Mutations in a nanobody against an Asaia acetyltransferase

The target was [ribosomal protein bS18]-alanine N-acetyltransferase from Asaia.

Target sequence: MTALRIEPARPCHAAVCSAVHEACFPEAERWTRDAFHALLGTPGALGWLSLDGDQPRGLILVRQAGDEAEILTLGVHPACRRQGLARALLDHAVAFLAQRAVEALFLEVSTTNGAALALYACCGFRSCGLRKRYYPDGSDAQVLRHDLTSVIL

Starting nanobody (VHH), numbered sequentially along the chain: QVQLQESGGGLVQPGGSLRLSCTASESLAYFRDMGWYRQISGKERELVARIGMMTGRTDYSDSVKGRFTITRDNTKNTVYLQMNSLKRGDTAVYYCNAVDSFASRYEDIWGQGTQVTVSS

Here is the predicted structure of the unmutated complex.
């Protein structure tokens, strides 16, 4: 077993990103390979893969616009149900964005996703809004914010 | 500032077809959703069709299912609405809509609209 690594995701990794995402999300929420390819090729897109040897175990994708950023997706392969891996990807992204003078990191998460809500609360995210009936299943989205201006690198 | 430019509206006979286009000033990968709404005279805007930019999943109002198809071309930053078997009740101003993925800027982005008239 090689040590876990966090590596930048590039457009050429779209198939790998799609495969990890497929393992993490229900079919209705899965992103396509073409979507990953298109998004990773846009200005401000930043992605990282967590690897165990050559095996992809997790993915985080963010988009930066000026002094703000948003987490677009975060997933950890179910076989690696390790809260530490999702935290490691998130911490990596936060540290990177803080070095780029990003002041706030945002995300949306279903109010029904208790595991994700708990992770983000432990990682310094706070509620800043609610979008009622945002998802196709009629569930609400909690808008969360992490201030990055005081992050110790 | 993101802008949406619609085209393809016009006058058509019942049973005819039109294809609407909506070109964005940025990559479609910046949006969570794009779609088409319409405003029939004297009524509120209503959803016609929507496509998730990341999932590719489509959603249609019941009144257009089987007749209208939403598609996209990422290389042209364009979303299309193919409207077949048009009925007089489809007469409306059709608006392109995009939803920005950034939480701090959740305002819908709207085009200026294009008129579709179904008439003999």

All structures and outcomes here came from computation, not from measurement.

Trial 1. Tyr30Thr left the nanobody a weaker predicted binder than the starting design, the first incumbent. In CDR1, binder Tyr30 had lain against target Arg63, hydrogen-bonded to it through its own backbone, and made a hydrogen bond to the backbone of target Pro43. The variant could not be placed reliably on the target, so its contacts were unknown. A short, neutral threonine probably had little to offer the arginine in place of the ring. The mutation was dropped.

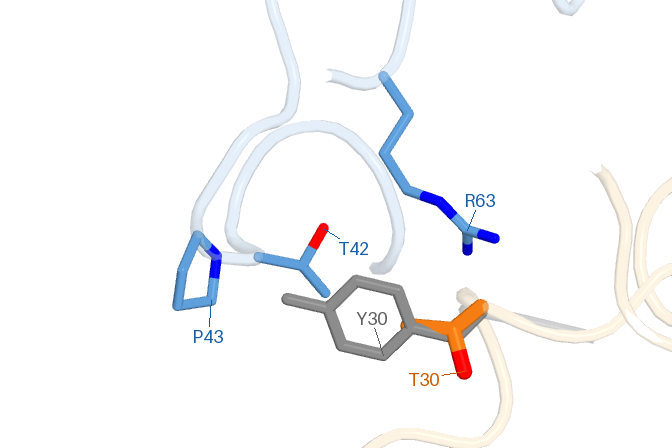
Tyr30Thr laid onto the earlier design's pose, with the old side chain in gray, the new one in orange, and target Thr42, Pro43 and Arg63 in blue. Each close-up shows one of several predicted models, with close polar atoms joined by dashes; some don't hold up in repeat predictions, and the text doesn't count them.

Trial 2. Upon Arg57Tyr/Arg105Gln/Tyr106Leu, the complex was predicted to form less readily. Binder Arg57 in CDR2 had rested on target Ala28, while in CDR3 Arg105 had grazed target Glu68 and Tyr106 had packed against target Arg131. No dependable pose emerged for the variant. Removing positive charge near an acidic surface, or taking an aromatic ring away from the target arginine, might have been costly, but the three effects could not be separated. The incumbent stayed.

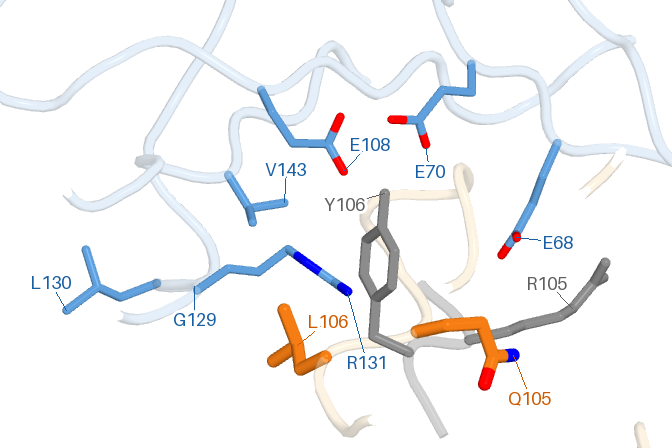
Tyr106Leu and Arg105Gln, shown with target residues including Glu68, Glu70, Glu108, Arg131 and Val143.

Trial 3. The Ala29Phe/Met54Leu/Thr55Asn variant was a weaker predicted binder than the incumbent. In CDR1, binder Ala29 had touched the target's helical Ala38 and Leu39 and made a backbone hydrogen bond to target Arg63. In CDR2, Met54 had packed against target Trp31 and paired backbones with target Thr32, and Thr55 had rested on target Glu29. The variant's placement was uncertain, leaving no contacts to show which mutation was responsible. None was kept.

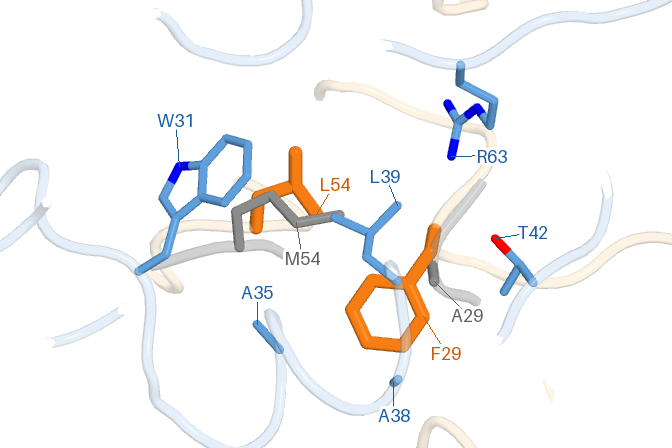
Ala29Phe and Met54Leu, shown with target Trp31, Ala35, Ala38, Leu39, Thr42 and Arg63.

Trial 4. Checked in silico, Ala29Tyr/Arg32Lys/Tyr106Phe looked like an upgrade in predicted binding. Binder Tyr29 lay along the target helix at Ala35 and Ala38, giving up alanine's contacts with target Leu39 and Arg63. The small side chains on that helix plausibly left room for a broad ring. Lys32, also in CDR1, retained arginine's salt bridge to target Glu108 and its packing against target Tyr134, but not the hydrogen bond to that tyrosine. Binder Phe106 met target Val143 instead of Arg131. Elsewhere, binder Val99 reached target Tyr134, and the backbone of binder Arg105 hydrogen-bonded to target Arg131. No single mutation could be credited, and all three entered the new incumbent.

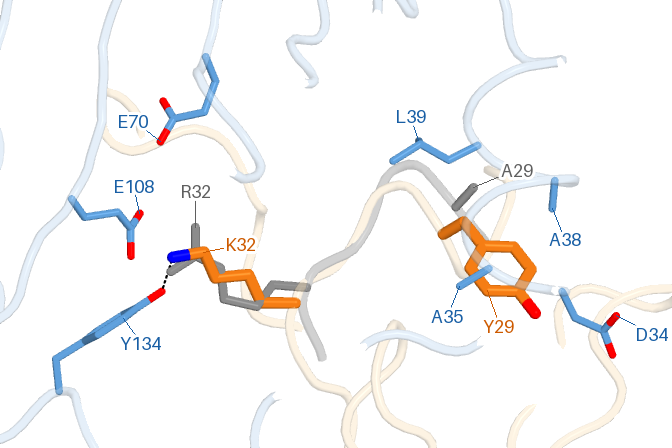
Ala29Tyr and Arg32Lys, shown with target residues including Ala35, Ala38, Leu39, Glu108 and Tyr134.

Trial 5. Met54Pro/Ala103Leu/Ser104Gly made the nanobody a stronger predicted binder. Binder Pro54 preserved the packing against target Trp31 and the backbone pairing with Thr32, but lacked the reach to target Ala35 and Leu39 that methionine had in the incumbent. In CDR3, Leu103 kept alanine's backbone hydrogen bond to target Glu70 and its contact with target Phe106, and extended to target Glu68 and Ala69. Gly104 exchanged serine's hydrogen bond to target Glu68 and packing against target Phe106 for a backbone hydrogen bond to target Arg131. Binder Tyr29 gained contact with target Leu39, while binder Tyr30 and Ser101 lost hydrogen bonds to target Arg63. Leucine may have filled spare space, proline may have steadied its loop, and glycine may have eased a turn, although none was tested alone. All three were carried forward.

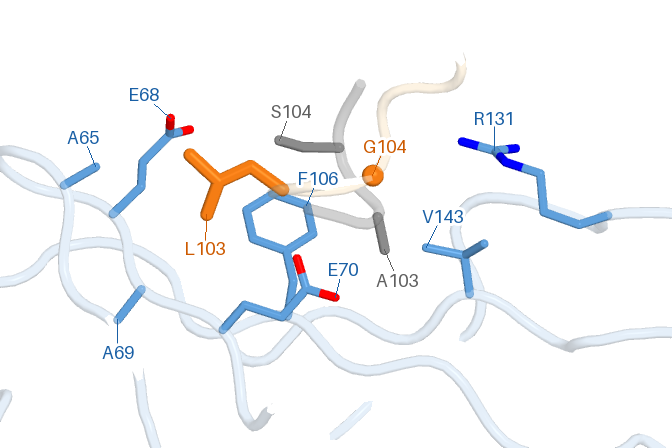
Ala103Leu and Ser104Gly, shown with target residues including Glu68, Ala69, Glu70, Phe106 and Arg131.

Trial 6. Upon Thr55Trp, the complex was predicted to form far less readily. Binder Thr55 had sat against target Glu29, next to the backbone pairing between CDR2 and the target loop. With tryptophan there, no trustworthy pose was found. This lone mutation accounted for the loss, perhaps because a bulky indole could not fit where the two chains ran so close. The incumbent kept its threonine.

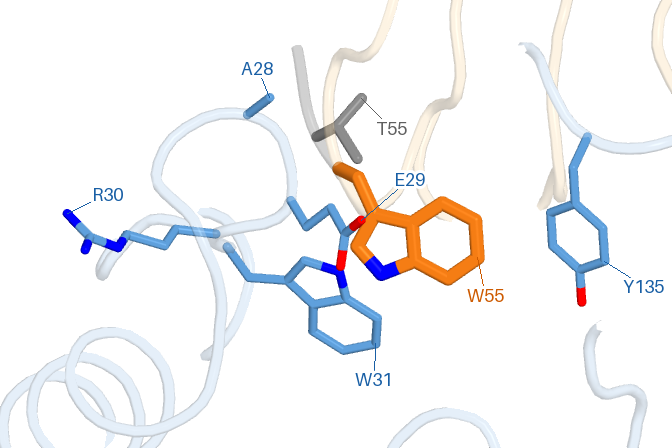
Thr55Trp, shown with target Ala28, Glu29, Arg30, Trp31 and Tyr135.

Trial 7. The Tyr30Ala/Phe102Glu/Leu103Ile variant was a much weaker predicted binder than the incumbent. Binder Tyr30 had leaned on target Thr42 and Arg63. In CDR3, Phe102 had covered target Arg63, Ala65 and Glu70, and Leu103 had covered target Glu68, Ala69 and Phe106 while its backbone bonded to Glu70. The variant had no reliable placement. Replacing a ring with a carboxylate beside target Glu70 could have caused repulsion, but the shortened residue 30 or the branching of isoleucine might also have mattered. The set was discarded.

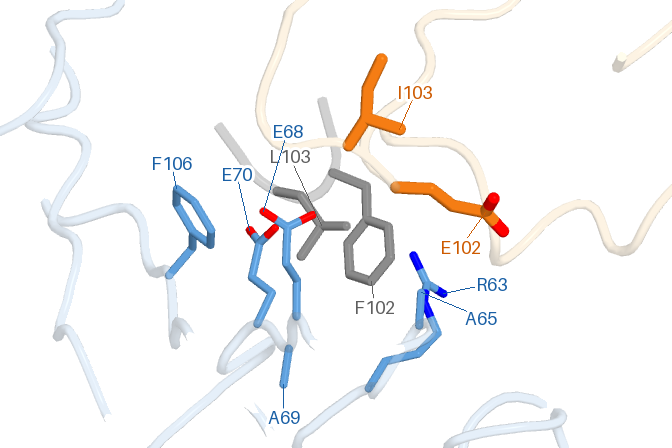
Leu103Ile and Phe102Glu laid onto the earlier design's pose, with target Arg63, Ala65, Glu68, Ala69, Glu70 and Phe106.

Trial 8. When modelled, Asp33Trp/Gly52Ile looked like a downgrade in binding. Neither Asp33 in CDR1 nor Gly52 in CDR2 had touched the target consistently. Binder Trp33 now packed against target Tyr134, and Ile52 just brushed target Pro136. Binder Lys32 gained a salt bridge to target Glu70, while binder Leu103 picked up target Ala65 but lost its backbone bond to Glu70 and its packing against target Phe106. The added bulk may thus have disturbed the seating of CDR3. Neither mutation was retained.

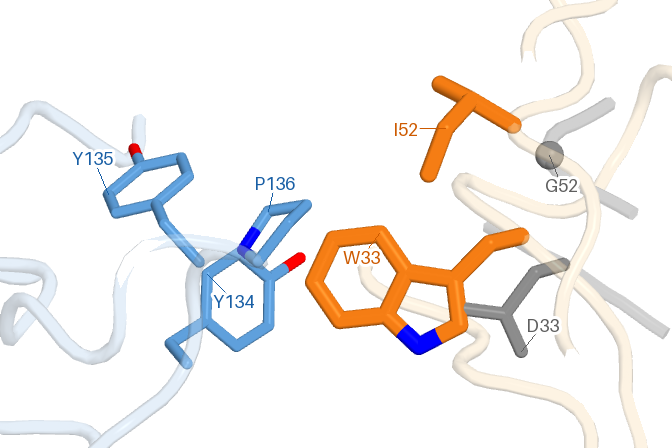
Asp33Trp and Gly52Ile, shown with target Tyr134, Tyr135 and Pro136.

Trial 9. Tyr30Asp/Arg57Tyr left the nanobody a stronger predicted binder. Binder Asp30 replaced tyrosine's packing against target Thr42 and Arg63 with a salt bridge to Arg63. Binder Tyr57 rested on target Ala28, as arginine had, and binder Phe106 gained contact with target Ala141. Charge pairing could explain why a short side chain served at position 30 when neutral threonine had not, although the contribution of Tyr57 was not separated. Its presence here also showed that the loss in trial 2 had not ruled out Arg57Tyr. Both mutations joined the incumbent.

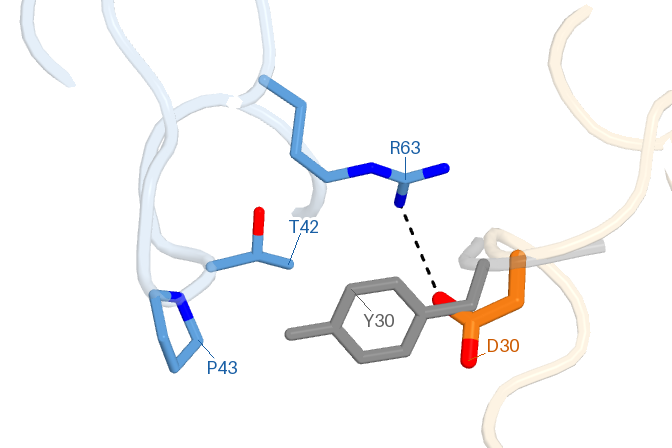
Tyr30Asp, shown with target Thr42, Pro43 and Arg63.

Trial 10. Upon Thr55Ile/Phe106Trp/Asp108His, the complex was expected to form far less readily. Binder Thr55 had packed against target Glu29 and Arg30, and binder Phe106 had nestled among target Glu108, Arg131, Tyr134, Ala141 and Val143. Binder Asp108, in CDR3, had formed a salt bridge with target Arg131. The variant's pose was too uncertain to interpret. Tryptophan may have overfilled its site, histidine removed a negative charge, and isoleucine put a larger, nonpolar group against a charged loop. Any of these could have contributed, and the incumbent stood.

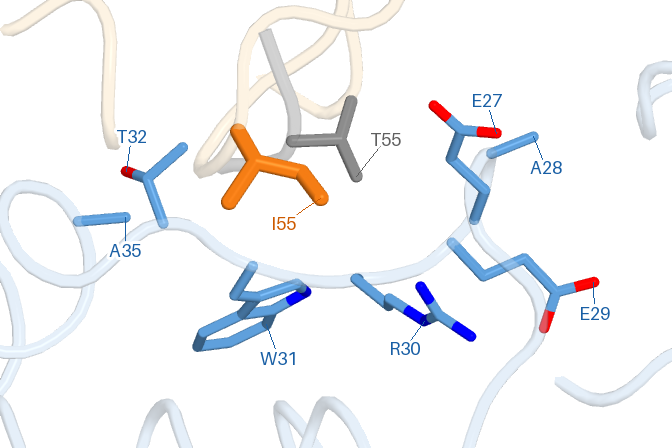
Thr55Ile laid onto the earlier design's pose, with target residues including Ala28, Glu29, Arg30, Trp31 and Thr32.

Trial 11. The Phe106Tyr variant was a stronger predicted binder than the incumbent. The restored binder tyrosine packed against target Arg131 and Tyr134, without phenylalanine's contacts to target Glu108, Ala141 and Val143. Binder Lys32 gained a hydrogen bond to the backbone of target Tyr134, and binder Ser101 both packed against that residue and hydrogen-bonded to it. Salt bridges from binder Lys32 to target Glu108 and from binder Asp108 to target Arg131 disappeared, as did the hydrogen bond from binder Asp33 to target Tyr134. The added hydroxyl may have suited these polar surroundings and favored a rearrangement around Tyr134, though the mixed gains and losses did not fully explain the result. The reversion was kept.

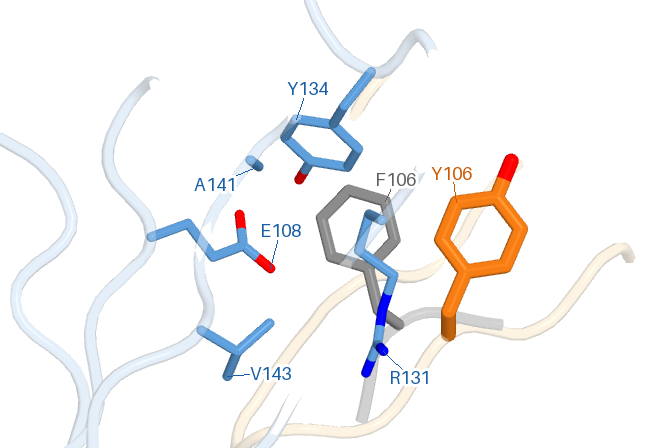
Phe106Tyr, shown with target Glu108, Arg131, Tyr134, Ala141 and Val143.

Trial 12. Checked in silico, Asp33Trp/Val99Ile looked like a wash for predicted binding. Neither binder position had held a consistent contact in the incumbent. Trp33 now reached target Pro136, while Ile99 in CDR3 remained unengaged. Binder Tyr57 also met Pro136, and binder Lys32 formed salt bridges with target Glu70 and Glu108. However, target Tyr134 lost its hydrogen bonds with binder Lys32 and Ser101 and its packing with binder Tyr106. The changes appeared to cancel, and the incumbent stayed.

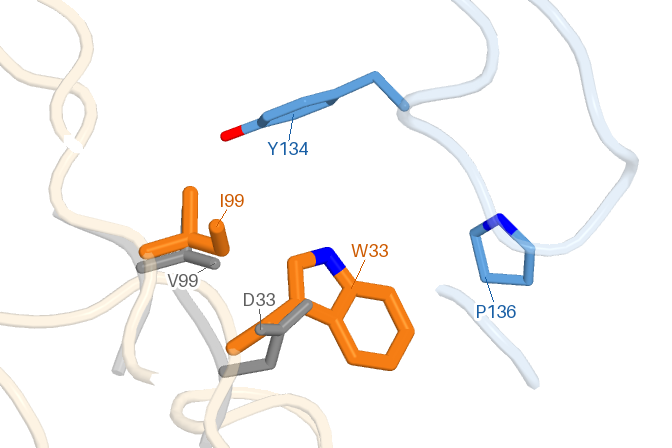
Asp33Trp and Val99Ile, shown with target Tyr134 and Pro136.

Trial 13. Asp33Trp/Gly56Ala left the nanobody about as good a predicted binder as before. Binder Trp33 and Tyr57 again met target Pro136, and Ala56 in CDR2 skimmed target Thr32, where glycine had made no lasting contact. Binder Lys32 gained a salt bridge to target Glu70 but let go of target Tyr134, which also lost its hydrogen bond with binder Ser101. New contacts again seemed to come at the expense of existing ones, and the pair was not adopted.

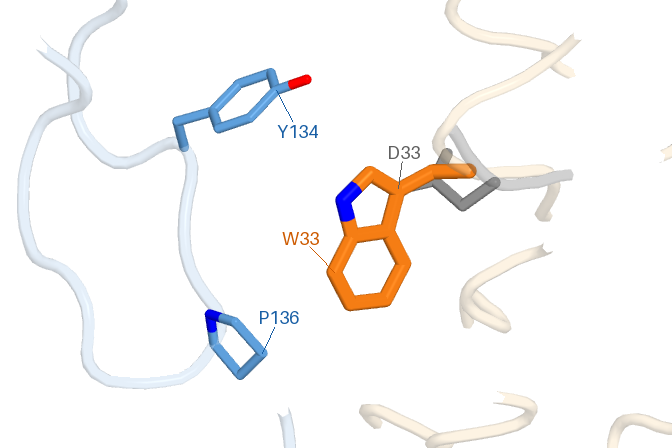
Asp33Trp, shown with target Tyr134 and Pro136.

Trial 14. Upon Met53Ile/Val99Ile, the complex was predicted to form less readily. Neither binder residue 53, in CDR2, nor residue 99 engaged the target steadily before or after. Binder Tyr57 gained contact with target Pro136, and binder Arg105 gained a backbone hydrogen bond to target Arg131, so the contacts did not explain the loss. Since Val99Ile had been part of a neutral pair in trial 12, an effect of Ile53 on loop shape was one possibility. The incumbent was unchanged.

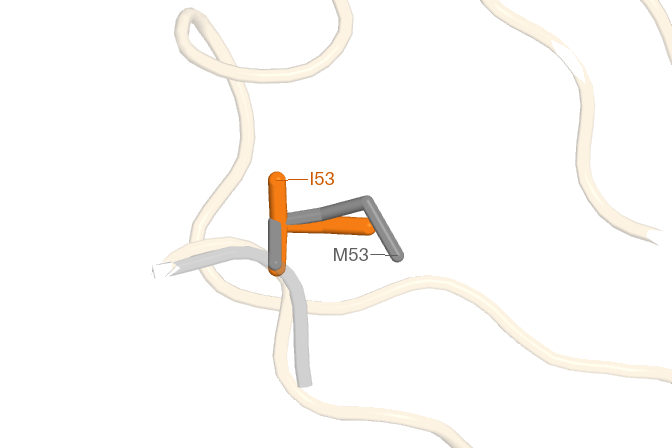
Met53Ile, with no target residue close enough to be drawn.

Trial 15. The Asp33Trp/Gly56Ala/Val99Ile variant was about level with the incumbent in predicted binding. At these previously unengaged binder positions, Trp33 packed against target Pro136, while Ala56 and Ile99 only grazed target Thr32 and Tyr134, respectively. Binder Tyr57 reached Pro136, and binder Lys32 traded its hydrogen bond to the Tyr134 backbone for salt bridges with target Glu70 and Glu108. Binder Ser101 lost its hold on Tyr134. The mutations were not kept. The repeated neutral results with Trp33 pointed to Gly52Ile as the likelier liability in trial 8, although the incumbent had changed since then.

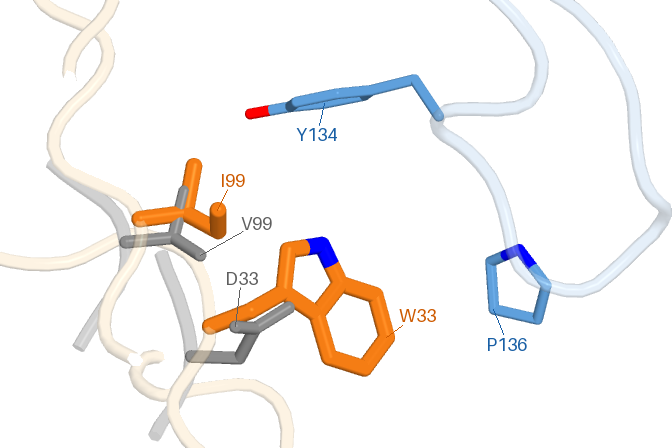
Asp33Trp and Val99Ile, shown with target Tyr134 and Pro136.

The best design overall was the incumbent from trial 11, which differed from the start by Ala29Tyr/Tyr30Asp/Arg32Lys/Met54Pro/Arg57Tyr/Ala103Leu/Ser104Gly. It was predicted to bind far better than the starting nanobody, and its interface was modelled with confidence.

Final sequence: QVQLQESGGGLVQPGGSLRLSCTASESLYDFKDMGWYRQISGKERELVARIGMPTGYTDYSDSVKGRFTITRDNTKNTVYLQMNSLKRGDTAVYYCNAVDSFLGRYEDIWGQGTQVTVSS

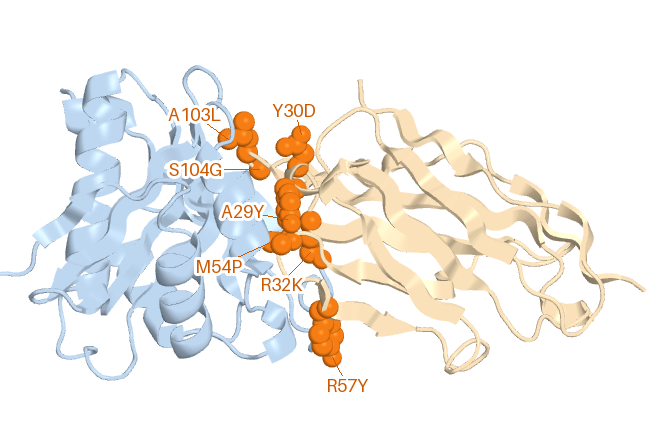
The whole final complex, with the target in pale blue, the binder in pale orange, and side chains that differ from the start as orange spheres.

In CDR1, the predictions favored a tyrosine at 29 along the target's Ala35, Ala38 and Leu39, an acidic residue at 30 facing target Arg63, and a lysine at 32 beside target Tyr134. In CDR2, they favored compact residues against the target loop, with Pro54 at target Trp31 and Thr32 and Thr55 at target Glu29 and Arg30, along with Tyr57 on target Ala28. In CDR3, they favored hydrophobic Phe102 and Leu103 across the target strands, backbone hydrogen bonds from Leu103 to target Glu70 and from Gly104 to target Arg131, and a small polar Ser101 bonding to target Glu108 and Tyr134. Binder Tyr106, against target Arg131 and Tyr134, was preferred to phenylalanine in the only improvement traced to a single mutation; the other gains came in groups.

The predictions disfavored tryptophan at binder position 55 and threonine at 30, each tested alone. With less certainty about the cause, they also disfavored combinations that put an acid at 102, leucine or tryptophan at 106, or isoleucine at 52 or 53. Extra packing against target Pro136 brought no predicted benefit when it came with a looser hold on target Tyr134.